The target is an MD-2-related lipid-recognition domain-containing protein from mosquitoes (Culicidae).

Target sequence: MYKFLLIAALVPAILAQTPVRQCPNGAGLPESVDINGCTTSPCPIQNGAPIQAVARGITSPVATNGMTSYIVIRLAGLQIPFPMPDGLEDACAVGTAPGTCPVSAGQTFDYTLDHEGQALALTGVTVQVEVGLRADDNSVIGCLLFDAQIVG

Starting nanobody sequence: QVQLVESGGGLVQAGGSLRLSCAASERISSDYIMGWFRQAPGKEREFVAAISWSRGNTDYADSVKGRFTISRDNNKNTISLQMNSLKPEDTAVYYCAAIRFGYVSSADDSGIHWGQGTQVTVSS

A model of the two together, with the target as the first chain:
Amino acid sequence: MYKFLLIAALVPAILAQTPVRQCPNGAGLPESVDINGCTTSPCPIQNGAPIQAVARGITSPVATNGMTSYIVIRLAGLQIPFPMPDGLEDACAVGTAPGTCPVSAGQTFDYTLDHEGQALALTGVTVQVEVGLRADDNSVIGCLLFDAQIVG
Amino acid sequence: QVQLVESGGGLVQAGGSLRLSCAASERISSDYIMGWFRQAPGKEREFVAAISWSRGNTDYADSVKGRFTISRDNNKNTISLQMNSLKPEDTAVYYCAAIRFGYVSSADDSGIHWGQGTQVTVSS
């Protein structure tokens, strides 16, 4: 009985629902996430290839004039620094609809991270990837965590 | 440039045990992750186990969880892989790796340093 329900719940994932979970910081999850069309975990990511992460239905708990995006990568529980490429850190300028910022408390919006790709030294491993948005007060507005396998 | 030398490979019967060792030529800095990978003929190199050099946190491929244990000795610049309950599908060349923060800043720049590998053969 329970296995049938779990299988049925997984079928709608072909509607671009990437398996994600809440970040350790406890920030709210987007209503839906599509990372390169992945429906599996770990999500296979070709090393050096473009990556698109689309997060829909982010609800900000705070008002803020600005938003800064960030990425955290972990392997073996160890945080590996991953600087955002220039031009992607300002989520008000890139990745949100014009006029999204300033953000009101309780406002819902979508965010797209489009990364041209960068070759990583972690090929052949599964890493844990955290993607989040910070308000000006450094609180995290929304965050998602997923497993990626860097191939290639 | 750190150089890695593996030892301890060999032929073992299914259900048996082996312990691999990897020695680094220089002091490993605290921002490294050390690990083991393996490659069977005709297959891609796959992750086996990793350990953070500074903190000792570990991670394992699902296929080896509960059977393999990675450990480190910071003073000797070594990592080890205790392999128990070996199966024929564990047969592969095993590579030690030192993994650091990384972007690749050029096409031939890499944050992974590999050893030359040691053969493990598990007979049925």

All structures and binding changes here come from a model's prediction of each variant's interface, not from measurement.

The first design makes Ile112Leu in the binder's CDR3 and is predicted to bind worse than the starting sequence. Ile112 rests against target Ala121 and Leu122, whereas the leucine variant cannot be placed with confidence. The two side chains are equal in size and both hydrophobic, so the position of the branch probably matters. The start remains the parent sequence, the one on which the next substitutions are made.

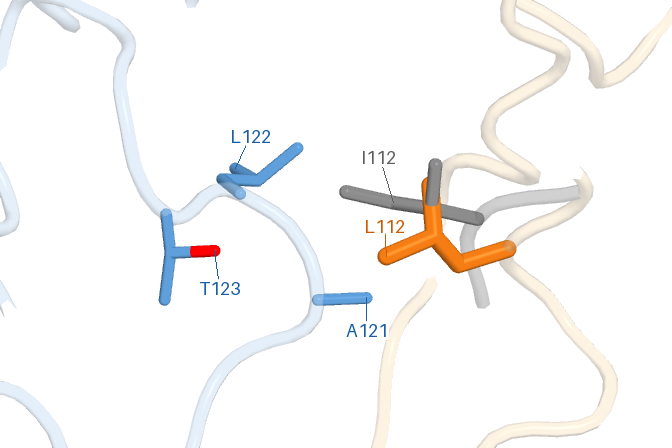
Ile112Leu is overlaid on the parent pose near target Ala121, Leu122 and Thr123, with the old side chain gray, the new one orange and target residues blue. Dashes in these pictures mark polar contacts in a single prediction; the text goes by what most predictions agree on, which may be fewer bonds.

Ser52Gly in CDR2, combined with Phe101Val and Tyr103Trp in CDR3, underperforms in silico and is dropped. In the parent sequence, Ser52 meets target Leu78, Phe101 lies against target Ile80, and Tyr103 only grazes target Gln118. Shrinking the first two may remove useful packing, but the variant has no reliable pose in which to check this.

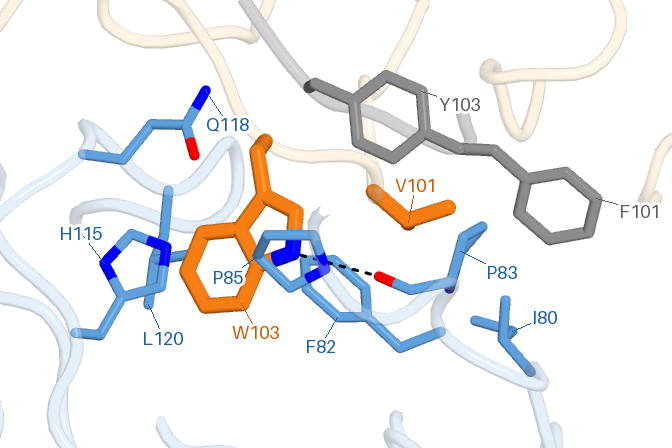
Tyr103Trp and Phe101Val are shown with target Ile80, Phe82 and Gln118.

Ala50Tyr in CDR2 leaves predicted binding about the same. The alanine hardly reaches target Ala76, while the tyrosine contacts target Leu78 in a shifted pose. Binder Phe37 trades target Val125 for Ala76 and Leu78, and binder Phe47 gains a backbone hydrogen bond with Ala76. Meanwhile, binder Ile33 and Ser52 lose target Leu75 and Leu78, respectively. Gains and losses appear to cancel, and Ala50 stays.

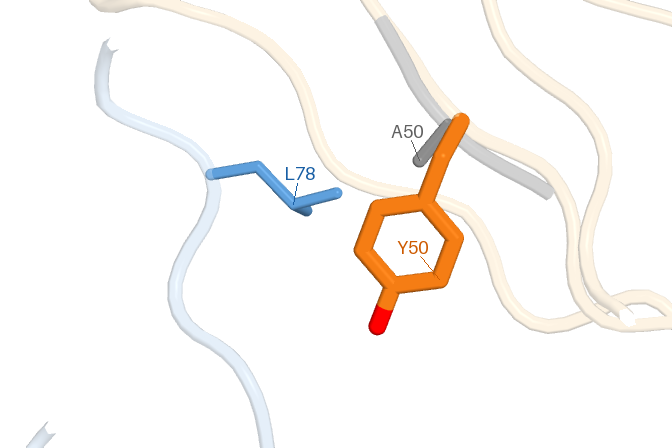
Ala50Tyr is shown beside target Leu78, with the old binder overlaid on the new pose.

The CDR3 substitutions Ile99Pro, Ser110Met and Gly111Glu are together disfavored by the calculation. Binder Ile99 originally contacts target Leu122, and the other two residues skim target Ala121. No dependable pose emerges afterward. Adding a proline and removing a glycine both restrict the backbone and might distort the loop. The parent sequence is unchanged.

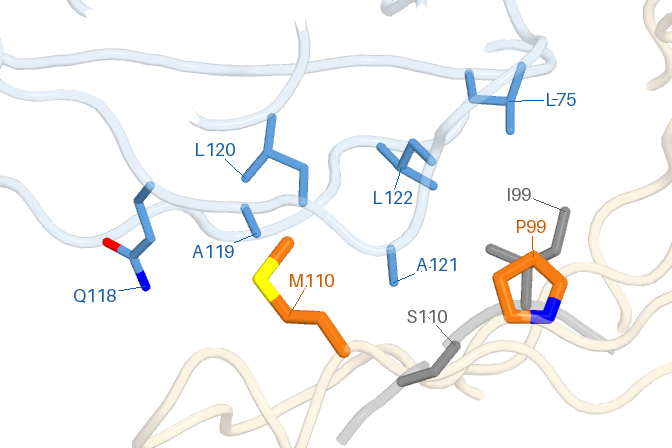
Ser110Met and Ile99Pro are overlaid on the parent pose near target Leu75 and Gln118 through Leu122.

Phe101Ile and Val104Trp, both in CDR3, are predicted to improve binding. The pose shifts, and binder residue 101 moves from target Ile80 to Leu78 and Pro81. Where Val104 contacts target Ala119, Trp104 reaches target Leu75, Ile80, Leu120, Leu122 and Val125 and forms a backbone hydrogen bond with Ala121. Binder Arg55 and Asp59 also gain hydrogen bonds to the target backbone at Gly77 and Ala76. Fuller coverage of this hydrophobic surface is a plausible explanation, though neither substitution can be credited alone. This design becomes the parent sequence.

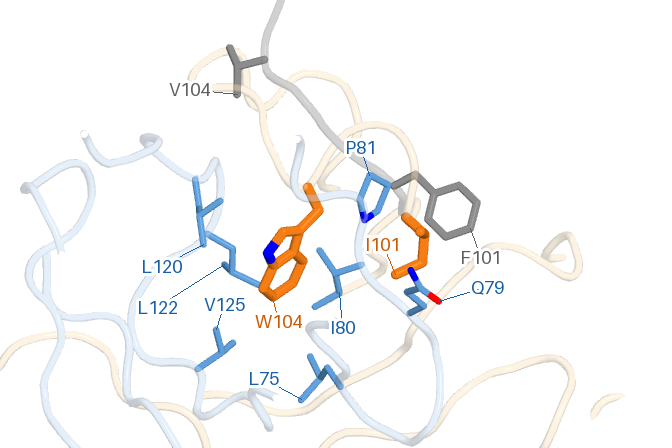
Val104Trp and Phe101Ile are shown with target Leu75, Ile80, Pro81 and Leu122, with the old binder overlaid on the new pose.

With Ile33Tyr in CDR1 and Ala50Tyr and Asn57Ser in CDR2, the next design is predicted to bind much worse and is discarded. In the parent sequence, Ile33 and Ala50 both contact target Leu75, Ile33 also meets target Leu78, and Asn57 lies against target Ala76 and Gly77. The variant's placement is uncertain. Two new aromatic rings may crowd the same patch, although Tyr50 alone is tolerated in the starting sequence.

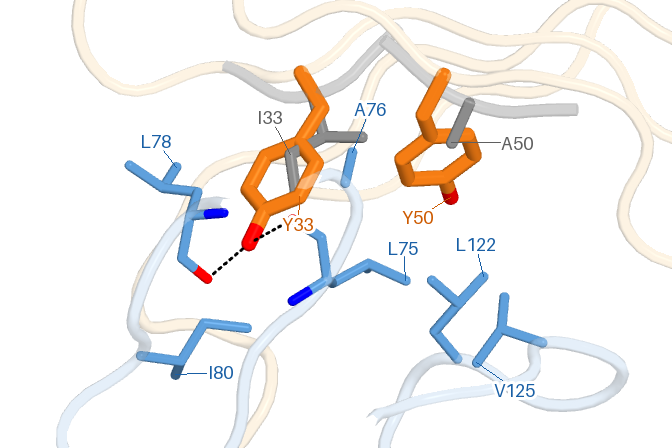
Ile33Tyr and Ala50Tyr are shown with target Leu75, Ala76 and Leu78.

Ile28Leu in CDR1, with Trp104Ile and Ser105Thr in CDR3, outperforms the parent sequence in silico. Binder residue 28 has no stable target contact in either form. Ile104 covers less than the tryptophan but retains target Ile80, Leu120 and the backbone bond with Ala121. Thr105 keeps serine's backbone hydrogen bond to target Gln118 and adds packing against it, while binder Ile101 gains target Leu75. A more compact residue at 104 may let the loop settle better. All three substitutions are carried forward.

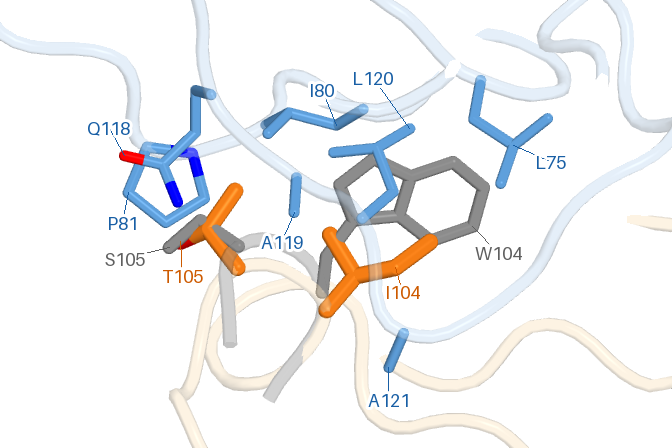
Trp104Ile and Ser105Thr are shown with target Ile80, Gln118, Leu120 and Ala121.

Pairing Asp59Gly in CDR2 with Thr105His in CDR3 is predicted to impair binding severely. Glycine lacks the side chain with which Asp59 bonds to the backbone of target Ala76, and histidine puts a bulky ring where threonine fits against target Gln118. Either could explain why no convincing pose is found, and neither is kept.

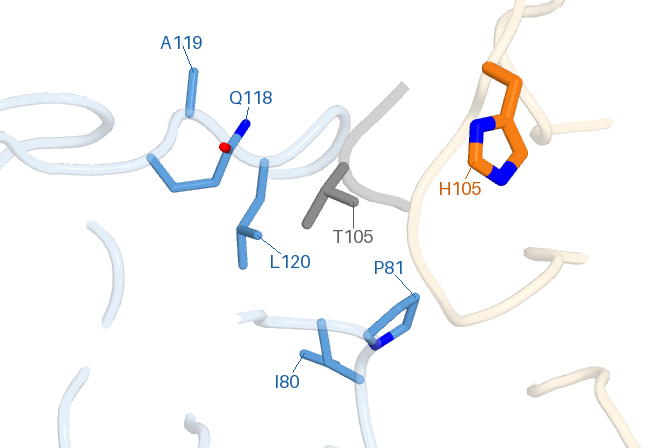
Thr105His is overlaid on the parent pose near target Ile80, Pro81 and Gln118.

Thr105Pro on its own is strongly disfavored by the calculation. The parent sequence uses the backbone of this residue to hydrogen-bond with target Gln118. Proline has no amide hydrogen to donate and constrains the loop, so it may disrupt that arrangement, though the variant's pose is too uncertain to tell. Thr105 stays.

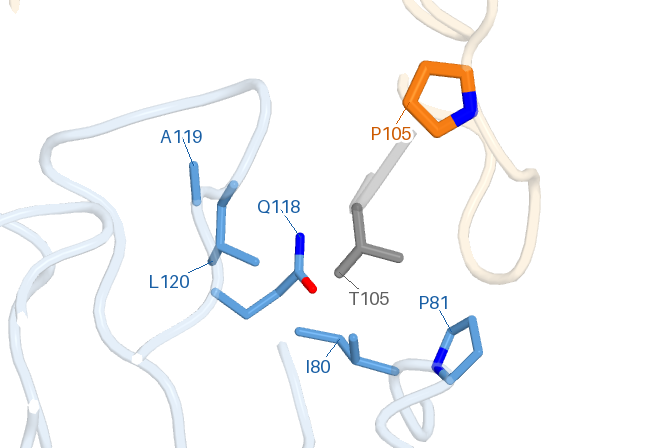
Thr105Pro is overlaid on the parent pose near target Ile80, Gln118 and Leu120.

Ile104Leu makes little difference to predicted binding. Leucine preserves the contact with target Ile80 and the backbone bond with Ala121 while exchanging target Leu120 for Leu122. Binder Thr105 gains a hydrogen bond to the backbone of target Pro81. This site seems to accept either shape of medium aliphatic side chain, and the parent sequence retains isoleucine.

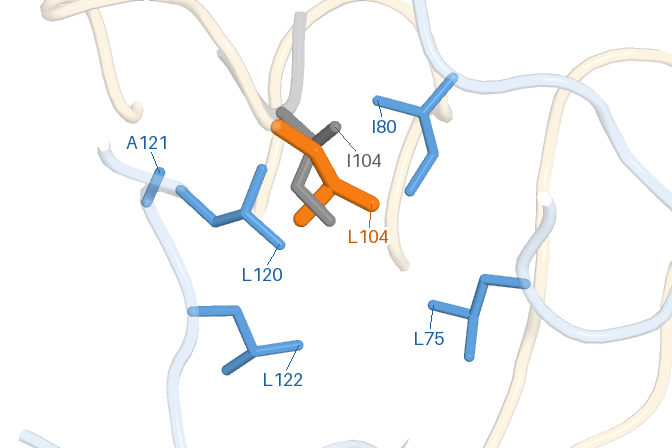
Ile104Leu is shown with target Ile80, Leu120, Ala121 and Leu122.

A design with Asp31Tyr, Arg55His and Ile101Trp, one in each CDR, underperforms by a wide margin in silico and is set aside. Binder residue 31 only brushes target Leu78 before and after, and His55 loses the arginine's packing on that leucine. Trp101 keeps target Leu75, Leu78 and Ile80, adds Ile73, Arg74 and Gln79, and hydrogen-bonds to the Leu78 backbone, but binder Ser52 loses Leu78. The lost CDR2 packing may matter, although the contacts do not readily explain so large a drop. More contacts need not mean a better prediction.

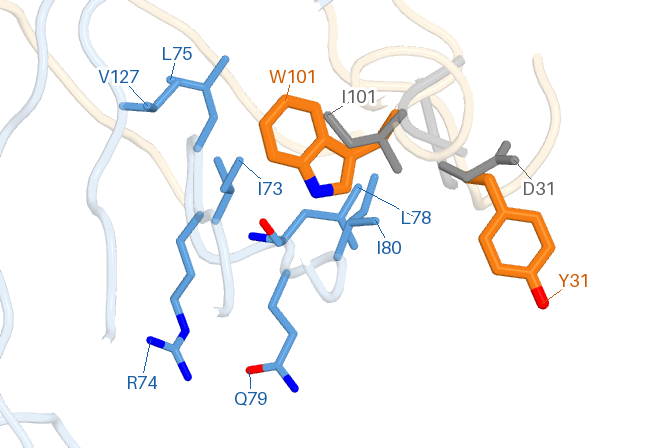
Ile101Trp and Asp31Tyr are shown with target Ile73, Leu75, Leu78 and Ile80.

Ile99Val in CDR3 is predicted to bind better. Both side chains contact target Leu122, so the visible changes lie elsewhere, mostly in the binder's framework. Phe37 moves from target Leu122 to Val125, Glu44 gains a hydrogen bond to the backbone of target Gly152, and Phe47 replaces packing on target Gly124 with a backbone hydrogen bond. Trimming one carbon may let the framework seat more favorably, even though binder Ile101 loses target Leu75. Val99 joins the parent sequence.

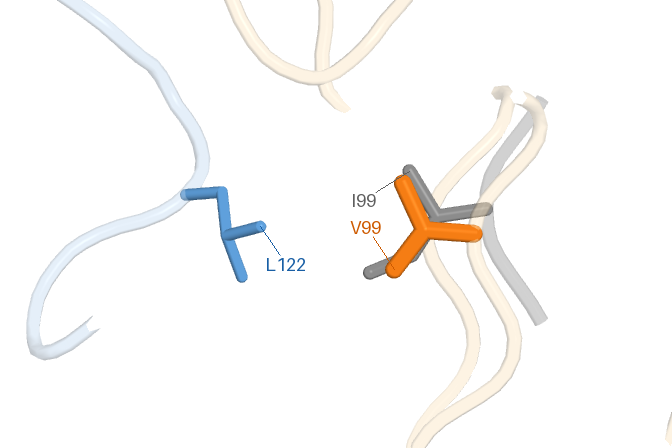
Ile99Val is shown beside target Leu122.

Ser52Met in CDR2, with Ile104Asn and Ala107Met in CDR3, is predicted to impair binding greatly. In the current parent sequence, Ser52 contacts target Leu78, Ile104 sits against target Ile80 and Leu122, and Ala107 lightly touches target Ala119 through Ala121. The variant yields no trustworthy pose and is dropped. A polar amide is probably a poor match for the hydrophobic neighbors of position 104, but either methionine could also contribute.

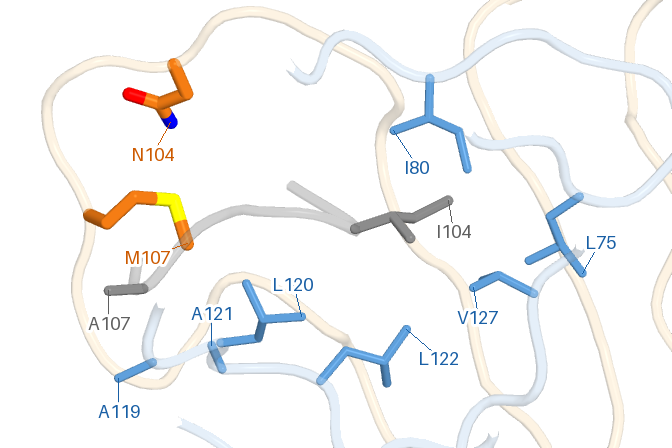
Ile104Asn and Ala107Met are overlaid on the parent pose near target Ile80 and Ala119 through Leu122.

Ile33Val in CDR1, plus Asp108Ile and Ile112Arg in CDR3, is heavily disfavored by the calculation. Val33 keeps target Leu75 and Leu78 but loses Ala76, and binder residue 108 gives up a marginal contact with target Ala121. Arg112 hydrogen-bonds to the Ala121 backbone but no longer covers target Leu122. The framework bonds to target Gly124 and Gly152 also disappear. The new polar contact apparently cannot offset these losses, and the parent sequence stands.

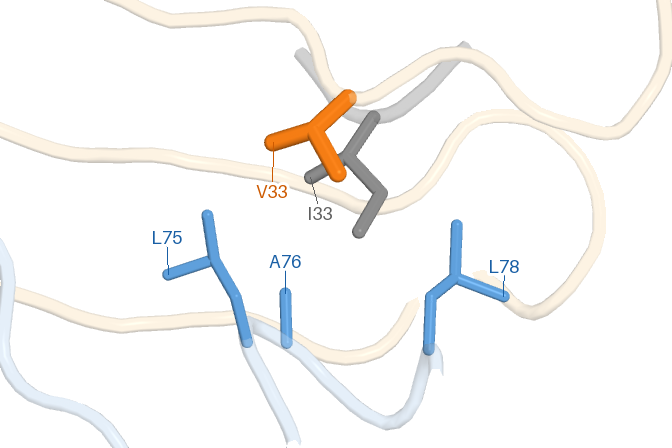
Ile33Val is shown with target Leu75, Ala76 and Leu78.

Asn57Ser in CDR2 and Ala107Pro in CDR3 give a design predicted to bind far worse, which is not kept. Both original residues are peripheral, with Asn57 near target Ala76 and Gly77 and Ala107 near target Ala119 through Ala121. Such light contacts do not explain the result, and the variant cannot be reliably positioned. One possibility is that proline bends the adjoining CDR3 backbone away from the target.

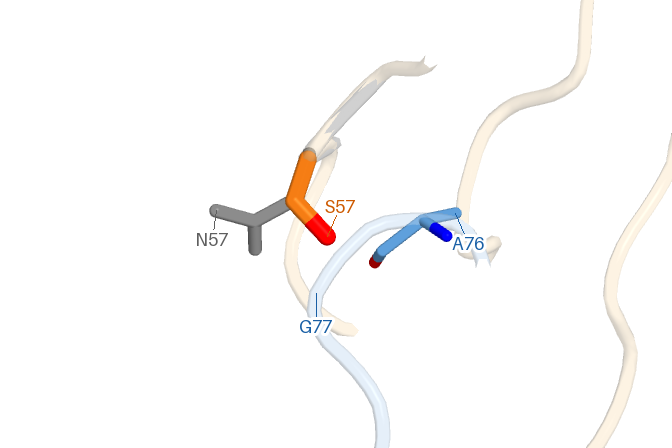
Asn57Ser is overlaid on the parent pose near target Ala76 and Gly77.

Ile104Trp, which restores the earlier tryptophan, underperforms sharply in silico. The ring keeps target Ile80 and Leu122 and adds Leu75 and Val125, and the residue's backbone bonds with target Ala121. However, binder Ile33 loses target Ala76, binder Thr105 loses target Ile80, and binder Glu44 loses its bond to target Gly152. Because tryptophan belongs to an earlier favored design, its effect may depend on its surroundings, and here its bulk seems to displace other contacts. Ile104 remains.

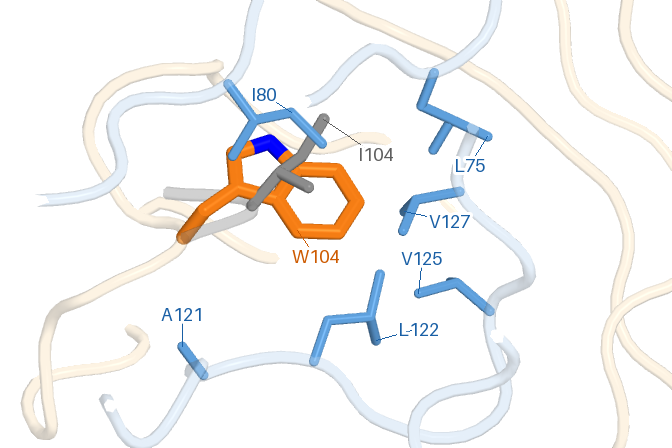
Ile104Trp is shown with target Leu75, Ile80, Leu122 and Val125.

Ile33Met in CDR1 and Asn57Leu in CDR2 are predicted to impair binding substantially, and neither is adopted. Met33 holds target Leu75 but loses Ala76 and Leu78, while binder residue 57 stays at the fringe of target Ala76 and Gly77. Binder Arg55 gains a hydrogen bond to Gly77, but those to target Gly152 and Pro81 are lost. Branched isoleucine may fill this spot better than flexible methionine.

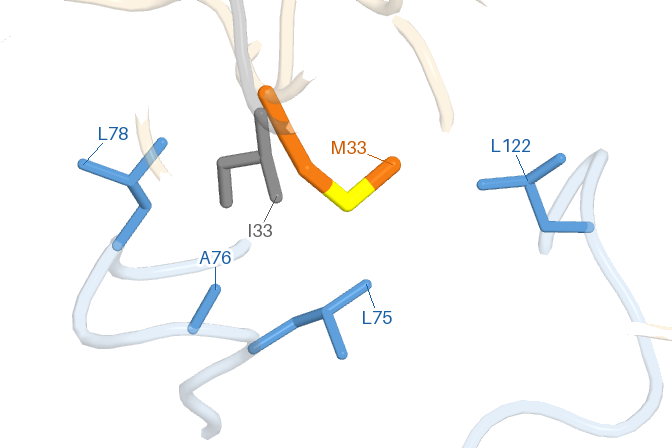
Ile33Met is shown with target Leu75, Ala76, Leu78 and Leu122.

The best design overall carries Ile28Leu, Ile99Val, Phe101Ile, Val104Ile and Ser105Thr. It is predicted to bind far better than the start, with a confidently modelled interface.

Final sequence: QVQLVESGGGLVQAGGSLRLSCAASERLSSDYIMGWFRQAPGKEREFVAAISWSRGNTDYADSVKGRFTISRDNNKNTISLQMNSLKPEDTAVYYCAAVRIGYITSADDSGIHWGQGTQVTVSS

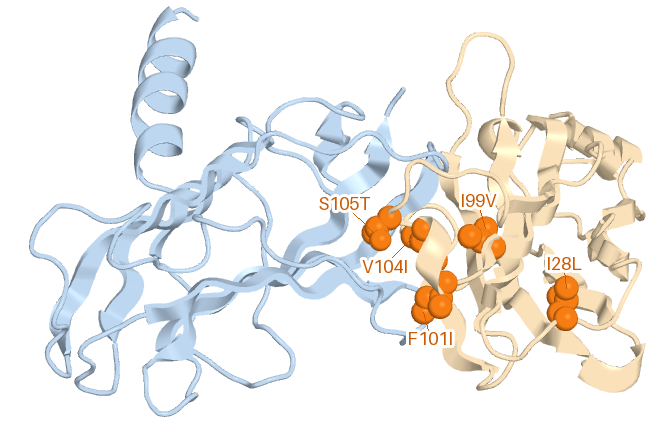
The whole final complex is shown with the target pale blue, the binder pale orange and the side chains that differ from the start as orange spheres.

The predictions favor a binder that covers two largely hydrophobic stretches of the target, Leu75 to Ile80 and Ala121 to Val125, mainly with medium-sized nonpolar side chains. Binder Ile33 and Ile101 cover the first, while Val99, Ile112 and the framework aromatics Phe37, Phe47 and Trp114 cover the second. Position 104 bridges them. Single substitutions support valine over isoleucine at 99, isoleucine or leucine at 104 and, in the starting sequence, isoleucine over leucine at 112. The preferences at 33 and 101 rest only on combined changes.

Around this core, the favored design hydrogen-bonds to the target's backbone, pairing binder Glu44 with target Gly152, Phe47 with Gly124, Asp59 with Ala76, Thr105 with Pro81 and Ser106 with Ala121. The calculations argue against proline at 105 and, in the final setting, tryptophan at 104. Less directly, they discourage large aromatics at 33 and 101, polar or charged residues at 104 and 112, and removal of the Asp59 side chain. Added bulk is disfavored where it costs contacts elsewhere, even when the new side chain touches more of the target.